# Fitting a nanobody to a plant NAD(P)-binding protein

A phenylalanine in a target loop, with prolines for neighbours, offers its aromatic ring to an approaching binder. The target is an NAD(P)-binding domain-containing protein from flowering plants (Mesangiospermae), and the binder is a nanobody.

Target sequence: GGGQIVYKKLKERADQFVARGLVRTPDSKGKIGGGDDVFIGDIRDPGSIAPAIDGIDALIILTSGVPKMKPGFDPSKGGRPEFYFEEGSDPEQVDWIGQKNQIDAAKSIGVKQIVLVGSMGGTDINHPLNKLGNGNILVWKRKAEQYLADSGVPYTIIRP

Starting nanobody: QVQLQESGGGLVQPGGSLRLSCAASGLTSLILAMGWFRQAPGKEREFVAMIFRFIGATDYADSVKGRFTISRDNGKNTVYLQMDSLKPEDTAVYYCAAGRNKDDDSSDSDFEFSWGQGTQVTVSS

None of these binders has been made or assayed, so all structures and outcomes are predictions. Numbering is sequential along each chain, not by an antibody scheme. Each step substitutes binder residues in the parent sequence, the best design so far, which changes only where stated.

## Step 1: R53L

Problem: Arg53, in the binder's CDR2 loop, grazes target Leu129. Would swapping the parent sequence for the R53L variant improve predicted binding?

Solution: No, it is a lateral change. Leucine only brushes target Pro160, so neither side chain seems to contribute much.

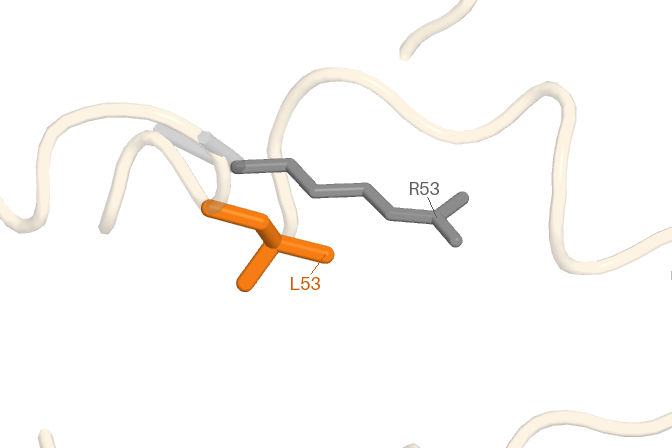
R53L, with no target residue near enough to draw; close-ups show old side chains in gray, new ones in orange and target residues in blue. These views use one predicted model apiece and draw its polar contacts as dashes; the discussion ignores those that don't recur across predictions.

## Step 2: F52N

Problem: Phe52 in CDR2 rests against target Pro67, Phe83 and Leu132. Does F52N tighten or loosen the modelled complex?

Solution: It loosens the complex greatly, and no reliable binding arrangement emerges. Small, polar asparagine probably cannot cover this hydrophobic patch.

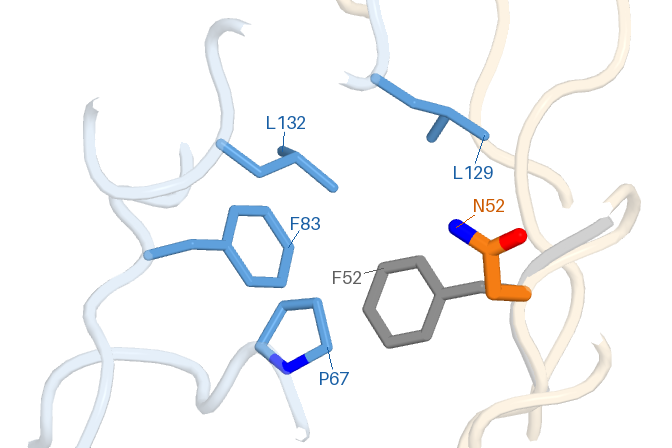
F52N overlaid on the parent's pose, with target Pro67, Phe83, Leu129 and Leu132.

## Step 3: F52L and F113Y

Problem: Binder Phe52 covers that same patch, while Phe113 in CDR3 meets target Met69, Phe73 and Pro81. Is F52L with F113Y deleterious to predicted binding?

Solution: Yes, severely. The binder's placement becomes uncertain, and this step alone cannot apportion the blame.

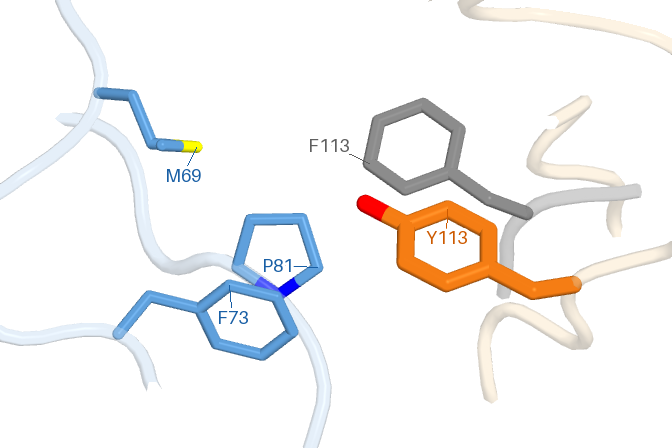
F113Y with target Met69, Phe73 and Pro81.

## Step 4: F113Y

Problem: F113Y alone adds a hydroxyl to the ring facing target Met69, Phe73 and Pro81. Does it render the modelled binder less effective?

Solution: Yes, far less effective. Tyrosine keeps only Pro81, while binder Asp59 and Asn101 lose target Val66 and Pro128, respectively. The hydroxyl may fit poorly in these nonpolar surroundings. This could account for step 3, leaving the effect of F52L unknown.

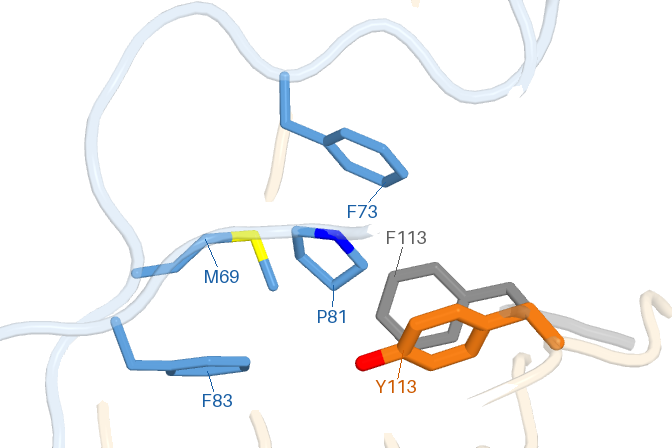
F113Y with target Met69, Phe73, Pro81 and Phe83.

## Step 5: A57W

Problem: Ala57 in CDR2 lightly touches target Ser64, Gly65 and Pro67. Does A57W cost anything in predicted binding?

Solution: Yes, much is lost, and the variant has no dependable pose. Tryptophan is probably too bulky so near the target loop.

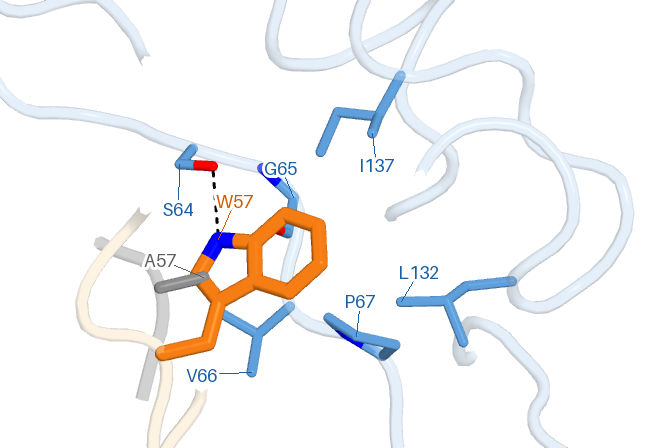
A57W with target Ser64 through Pro67, Leu132 and Ile137.

## Step 6: S106T

Problem: Ser106 in CDR3 skims target Lys131. With S106T, would the modelled binder hold on more firmly?

Solution: No, about as firmly as before. Threonine makes only glancing contact with target Arg80 and Lys131, suggesting a peripheral position.

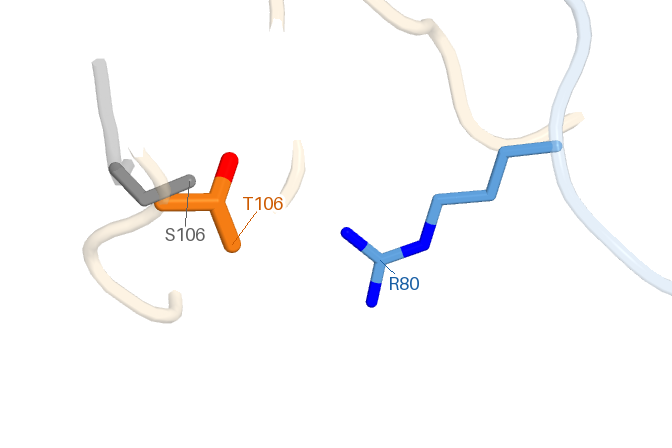
S106T with target Arg80.

## Step 7: F111P

Problem: Phe111 in CDR3 lies against target Phe83 and Leu132. Would adopting F111P improve predicted binding?

Solution: No, it is a major setback. The binder cannot be placed with confidence. Proline removes the aromatic surface and constrains the backbone, and either could be responsible.

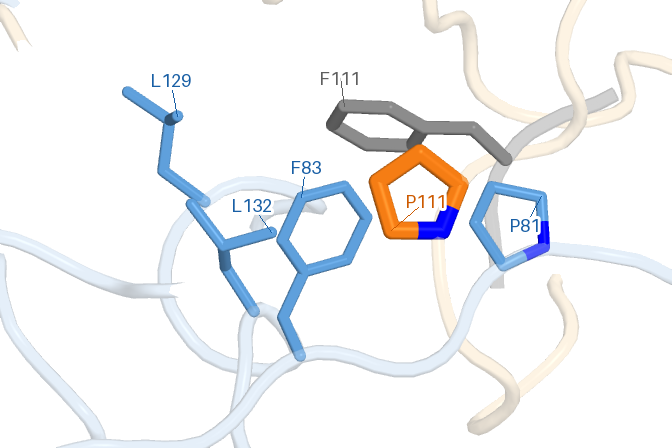
F111P with target Pro81, Phe83, Leu129 and Leu132.

## Step 8: I55Q and D59W

Problem: In CDR2, Ile55 contacts target Leu138 and Lys141, while Asp59 touches target Val66 and forms a salt bridge with Lys68. Do I55Q and D59W tighten or loosen the computed complex?

Solution: They loosen it sharply, leaving its geometry unresolved. Losing the hydrophobic side chain or the charge pair could explain this, but the effects are not separated.

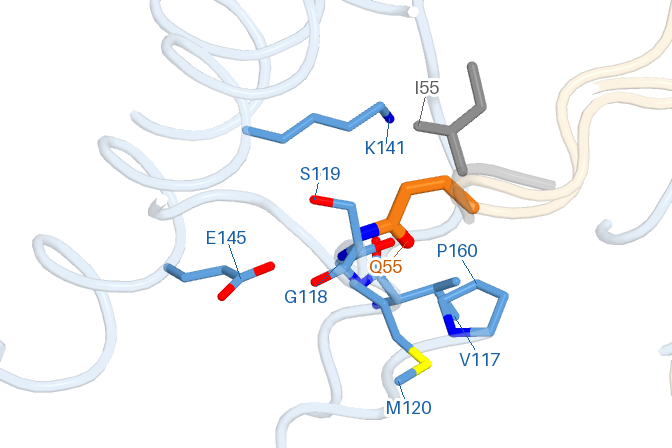
I55Q overlaid on the parent's pose, with target residues including Met120, Lys141 and Glu145.

## Step 9: A57F and D108A

Problem: Binder Ala57 borders target Ser64, Gly65 and Pro67, and Asp108 in CDR3 grazes target Arg80. Is A57F with D108A deleterious to predicted binding?

Solution: Yes, strongly, and no convincing complex appears. Crowding at position 57 would agree with step 5, although D108A may contribute.

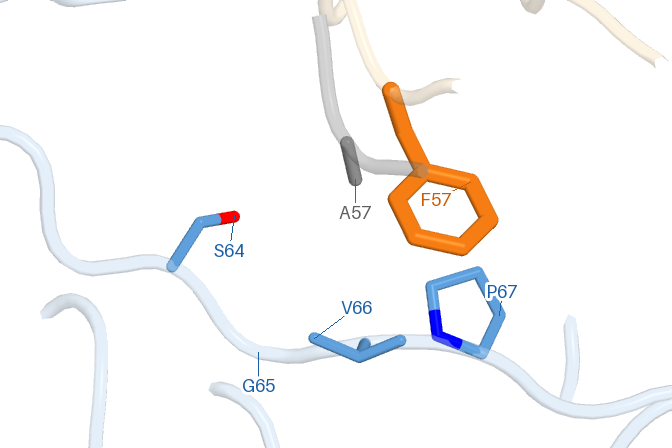
A57F with target Ser64, Gly65, Val66 and Pro67.

## Step 10: K102Q and F113M

Problem: In CDR3, Lys102 sits near the likewise positive target Arg80, and Phe113 meets target Met69, Phe73 and Pro81. Do K102Q and F113M render the modelled binder less effective?

Solution: No, about equally effective. Gln102 lies against Arg80 and hydrogen-bonds to it, and binder Glu112 gains a salt bridge there. Met113 retains only Pro81. Better polar contacts may offset lost packing, but neither substitution is kept.

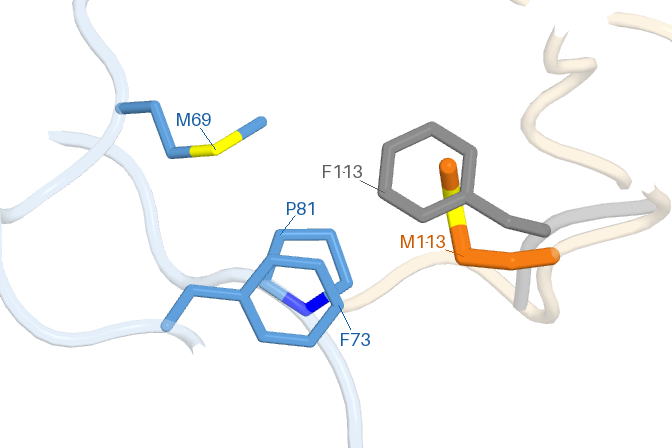
F113M with target Met69, Phe73 and Pro81.

## Step 11: I55R and D110E

Problem: Binder Ile55 contacts target Leu138 and Lys141, and Asp110 in CDR3 leans on target Arg80. Do I55R and D110E cost any predicted binding?

Solution: Yes, a great deal, with no trustworthy pose remaining. Arginine may be crowded or repelled near Lys141, though D110E cannot be ruled out.

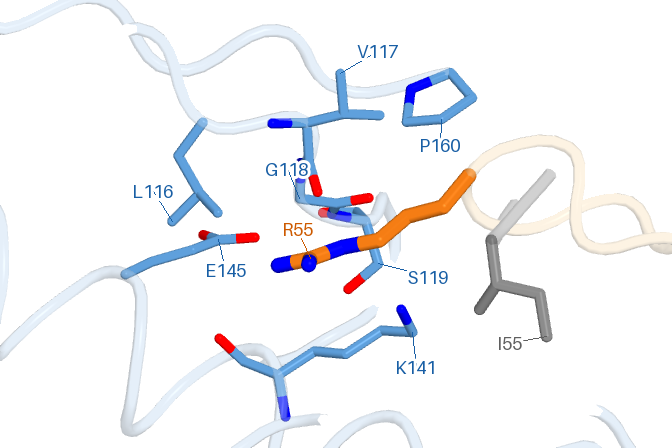
I55R overlaid on the parent's pose, with target residues including Lys141, Glu145 and Pro160.

## Step 12: F54I and S106P

Problem: Phe54 in CDR2 nestles against target Met120, His127 and Leu129, sharing a backbone hydrogen bond with Met120. Binder Ser106 skims target Lys131. With F54I and S106P, would the modelled binder hold on more firmly?

Solution: No, far less firmly. The binder shifts: Ile54 meets target Leu129 and Ile137 without that hydrogen bond, and Pro106 brushes target Asn126 and Pro128. Binder Ile55 leaves target Lys141, while binder Asp59 trades target Val66 for a hydrogen bond to the Met69 backbone. Either the missing ring or a stiffer CDR3 might cause this.

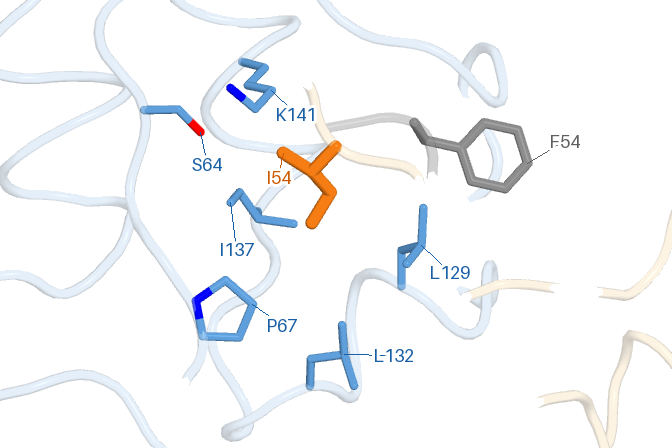
F54I, with the parent overlaid on the new pose, near target residues including Leu129, Ile137 and Lys141.

## Step 13: S109L

Problem: Ser109 in CDR3 just reaches target Lys131. Would swapping the parent sequence for the S109L variant improve predicted binding?

Solution: Yes, it is an improvement, and the variant becomes the parent sequence. Leucine settles against target Lys131 and Leu132, although binder Phe111 gives up Leu132. A larger nonpolar side chain probably suits that leucine and the lysine's hydrocarbon stem.

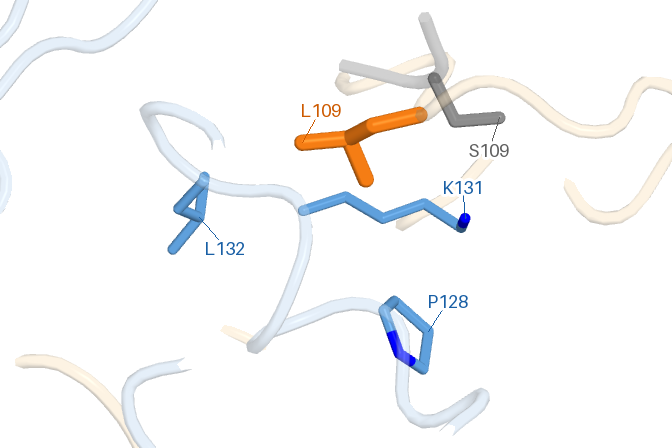
S109L with target Pro128, Lys131 and Leu132.

## Step 14: G99L and F111L

Problem: In CDR3, Gly99 has no consistent target contact, and Phe111 now rests on target Pro81 and Phe83. Do G99L and F111L tighten or loosen the modelled complex?

Solution: They tighten it, and both join the parent sequence. Leu99 reaches Phe83, Leu111 keeps Pro81 and Phe83, and binder Leu109 gains target Pro128. The leucines may fill this hydrophobic region more snugly, but neither substitution can be credited alone.

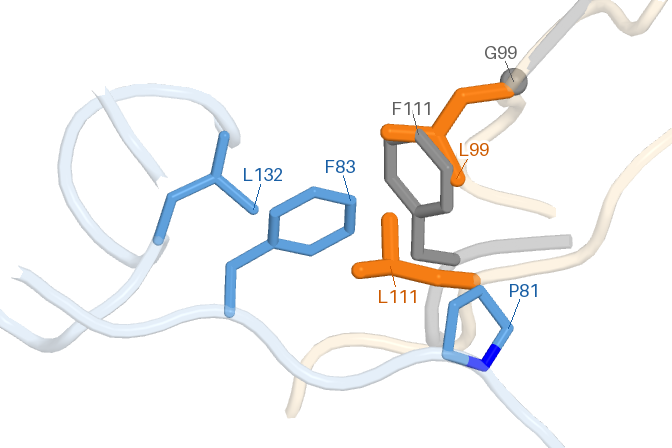
G99L and F111L with target Pro81, Phe83 and Leu132.

## Step 15: K102T

Problem: Binder Lys102 now makes no lasting contact with the target. Is K102T deleterious to predicted binding?

Solution: No, it is roughly neutral. Threonine merely grazes target Arg80, apparently too lightly to matter.

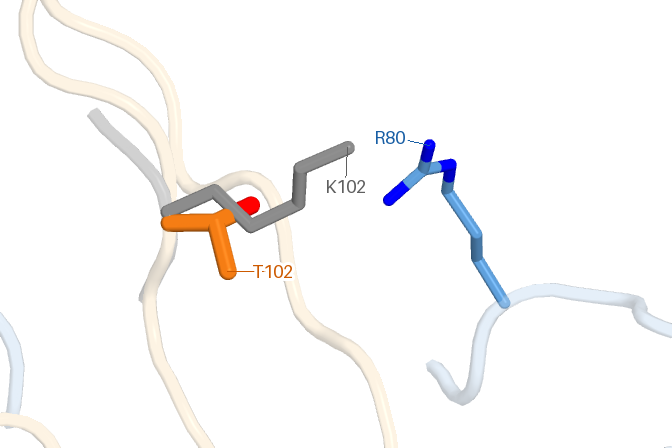
K102T with target Arg80.

## Step 16: L32V and D110S

Problem: Leu32 in CDR1 touches target Pro128 and Leu129, and binder Asp110 now forms a salt bridge with target Arg80. Do L32V and D110S render the modelled binder less effective?

Solution: Yes, less effective. Val32 keeps the same partners, Ser110 touches and hydrogen-bonds to Arg80, and binder Asp108 takes over the salt bridge. However, binder Leu109 loses target Leu132, and binder Leu111 moves from target Pro81 and Phe83 to Pro128. This repacking may explain the loss, whichever substitution drives it.

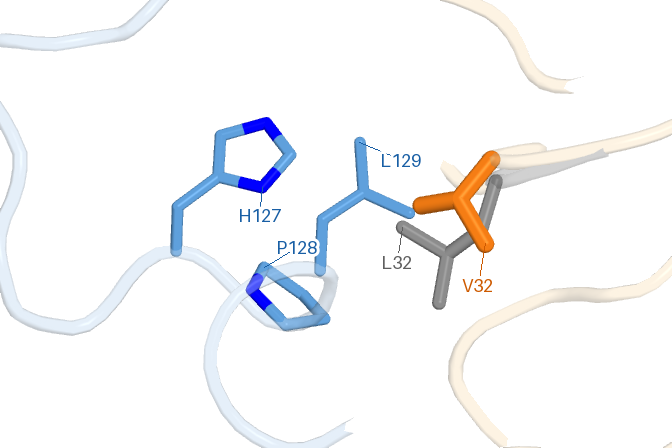
L32V with target His127, Pro128 and Leu129.

## Step 17: L111D and F113R

Problem: Binder Leu111 covers target Pro81 and Phe83, and binder Phe113 meets target Met69, Phe73 and Pro81. Do L111D and F113R cost anything in predicted binding?

Solution: Yes, the loss is large, and no credible placement is found. Burying charges against this nonpolar surface is probably too costly.

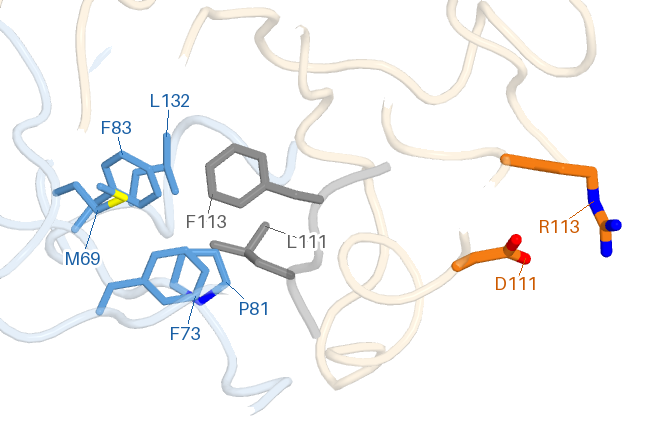
L111D and F113R overlaid on the parent's pose, with target Met69, Phe73, Pro81, Phe83 and Leu132.

## What the target wants from a binder

The best design comes from step 14. It carries G99L, S109L and F111L and is predicted to bind far better than the starting nanobody, through a confidently modelled interface.

Final sequence: QVQLQESGGGLVQPGGSLRLSCAASGLTSLILAMGWFRQAPGKEREFVAMIFRFIGATDYADSVKGRFTISRDNGKNTVYLQMDSLKPEDTAVYYCAALRNKDDDSSDLDLEFSWGQGTQVTVSS

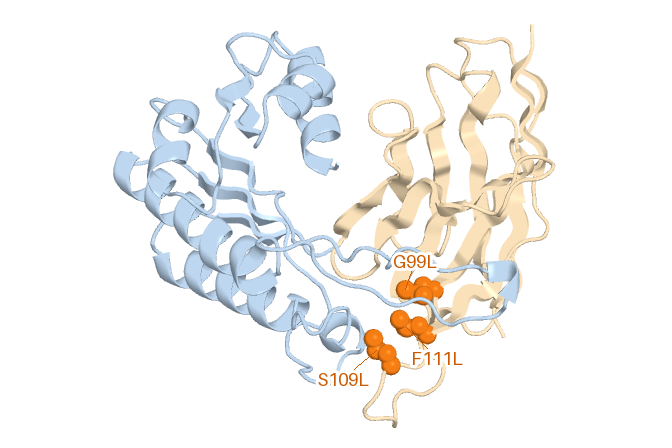
The final complex, with the target pale blue, the binder pale orange and side chains that differ from the start as orange spheres.

The predictions favor hydrophobic coverage of target Phe83, supplied by binder Met50, Phe52, Leu99 and Leu111. Binder Leu109 extends that coverage to target Pro128, Lys131 and Leu132. They also favor keeping binder Phe54 against target Met120, His127 and Leu129, and binder Phe113 against target Met69, Phe73 and Pro81.

Around this core, binder Asp59 and Asp110 pair with target Lys68 and Arg80, and binder Ile55 rests on target Lys141. These look worth keeping, although they, like Phe54, are changed only in paired substitutions.

The predictions discourage asparagine at binder position 52, bulk at 57, proline at 111, tyrosine at 113, and charges at 111 and 113 together. The substitutions tried singly at 53, 102 and 106 make little predicted difference.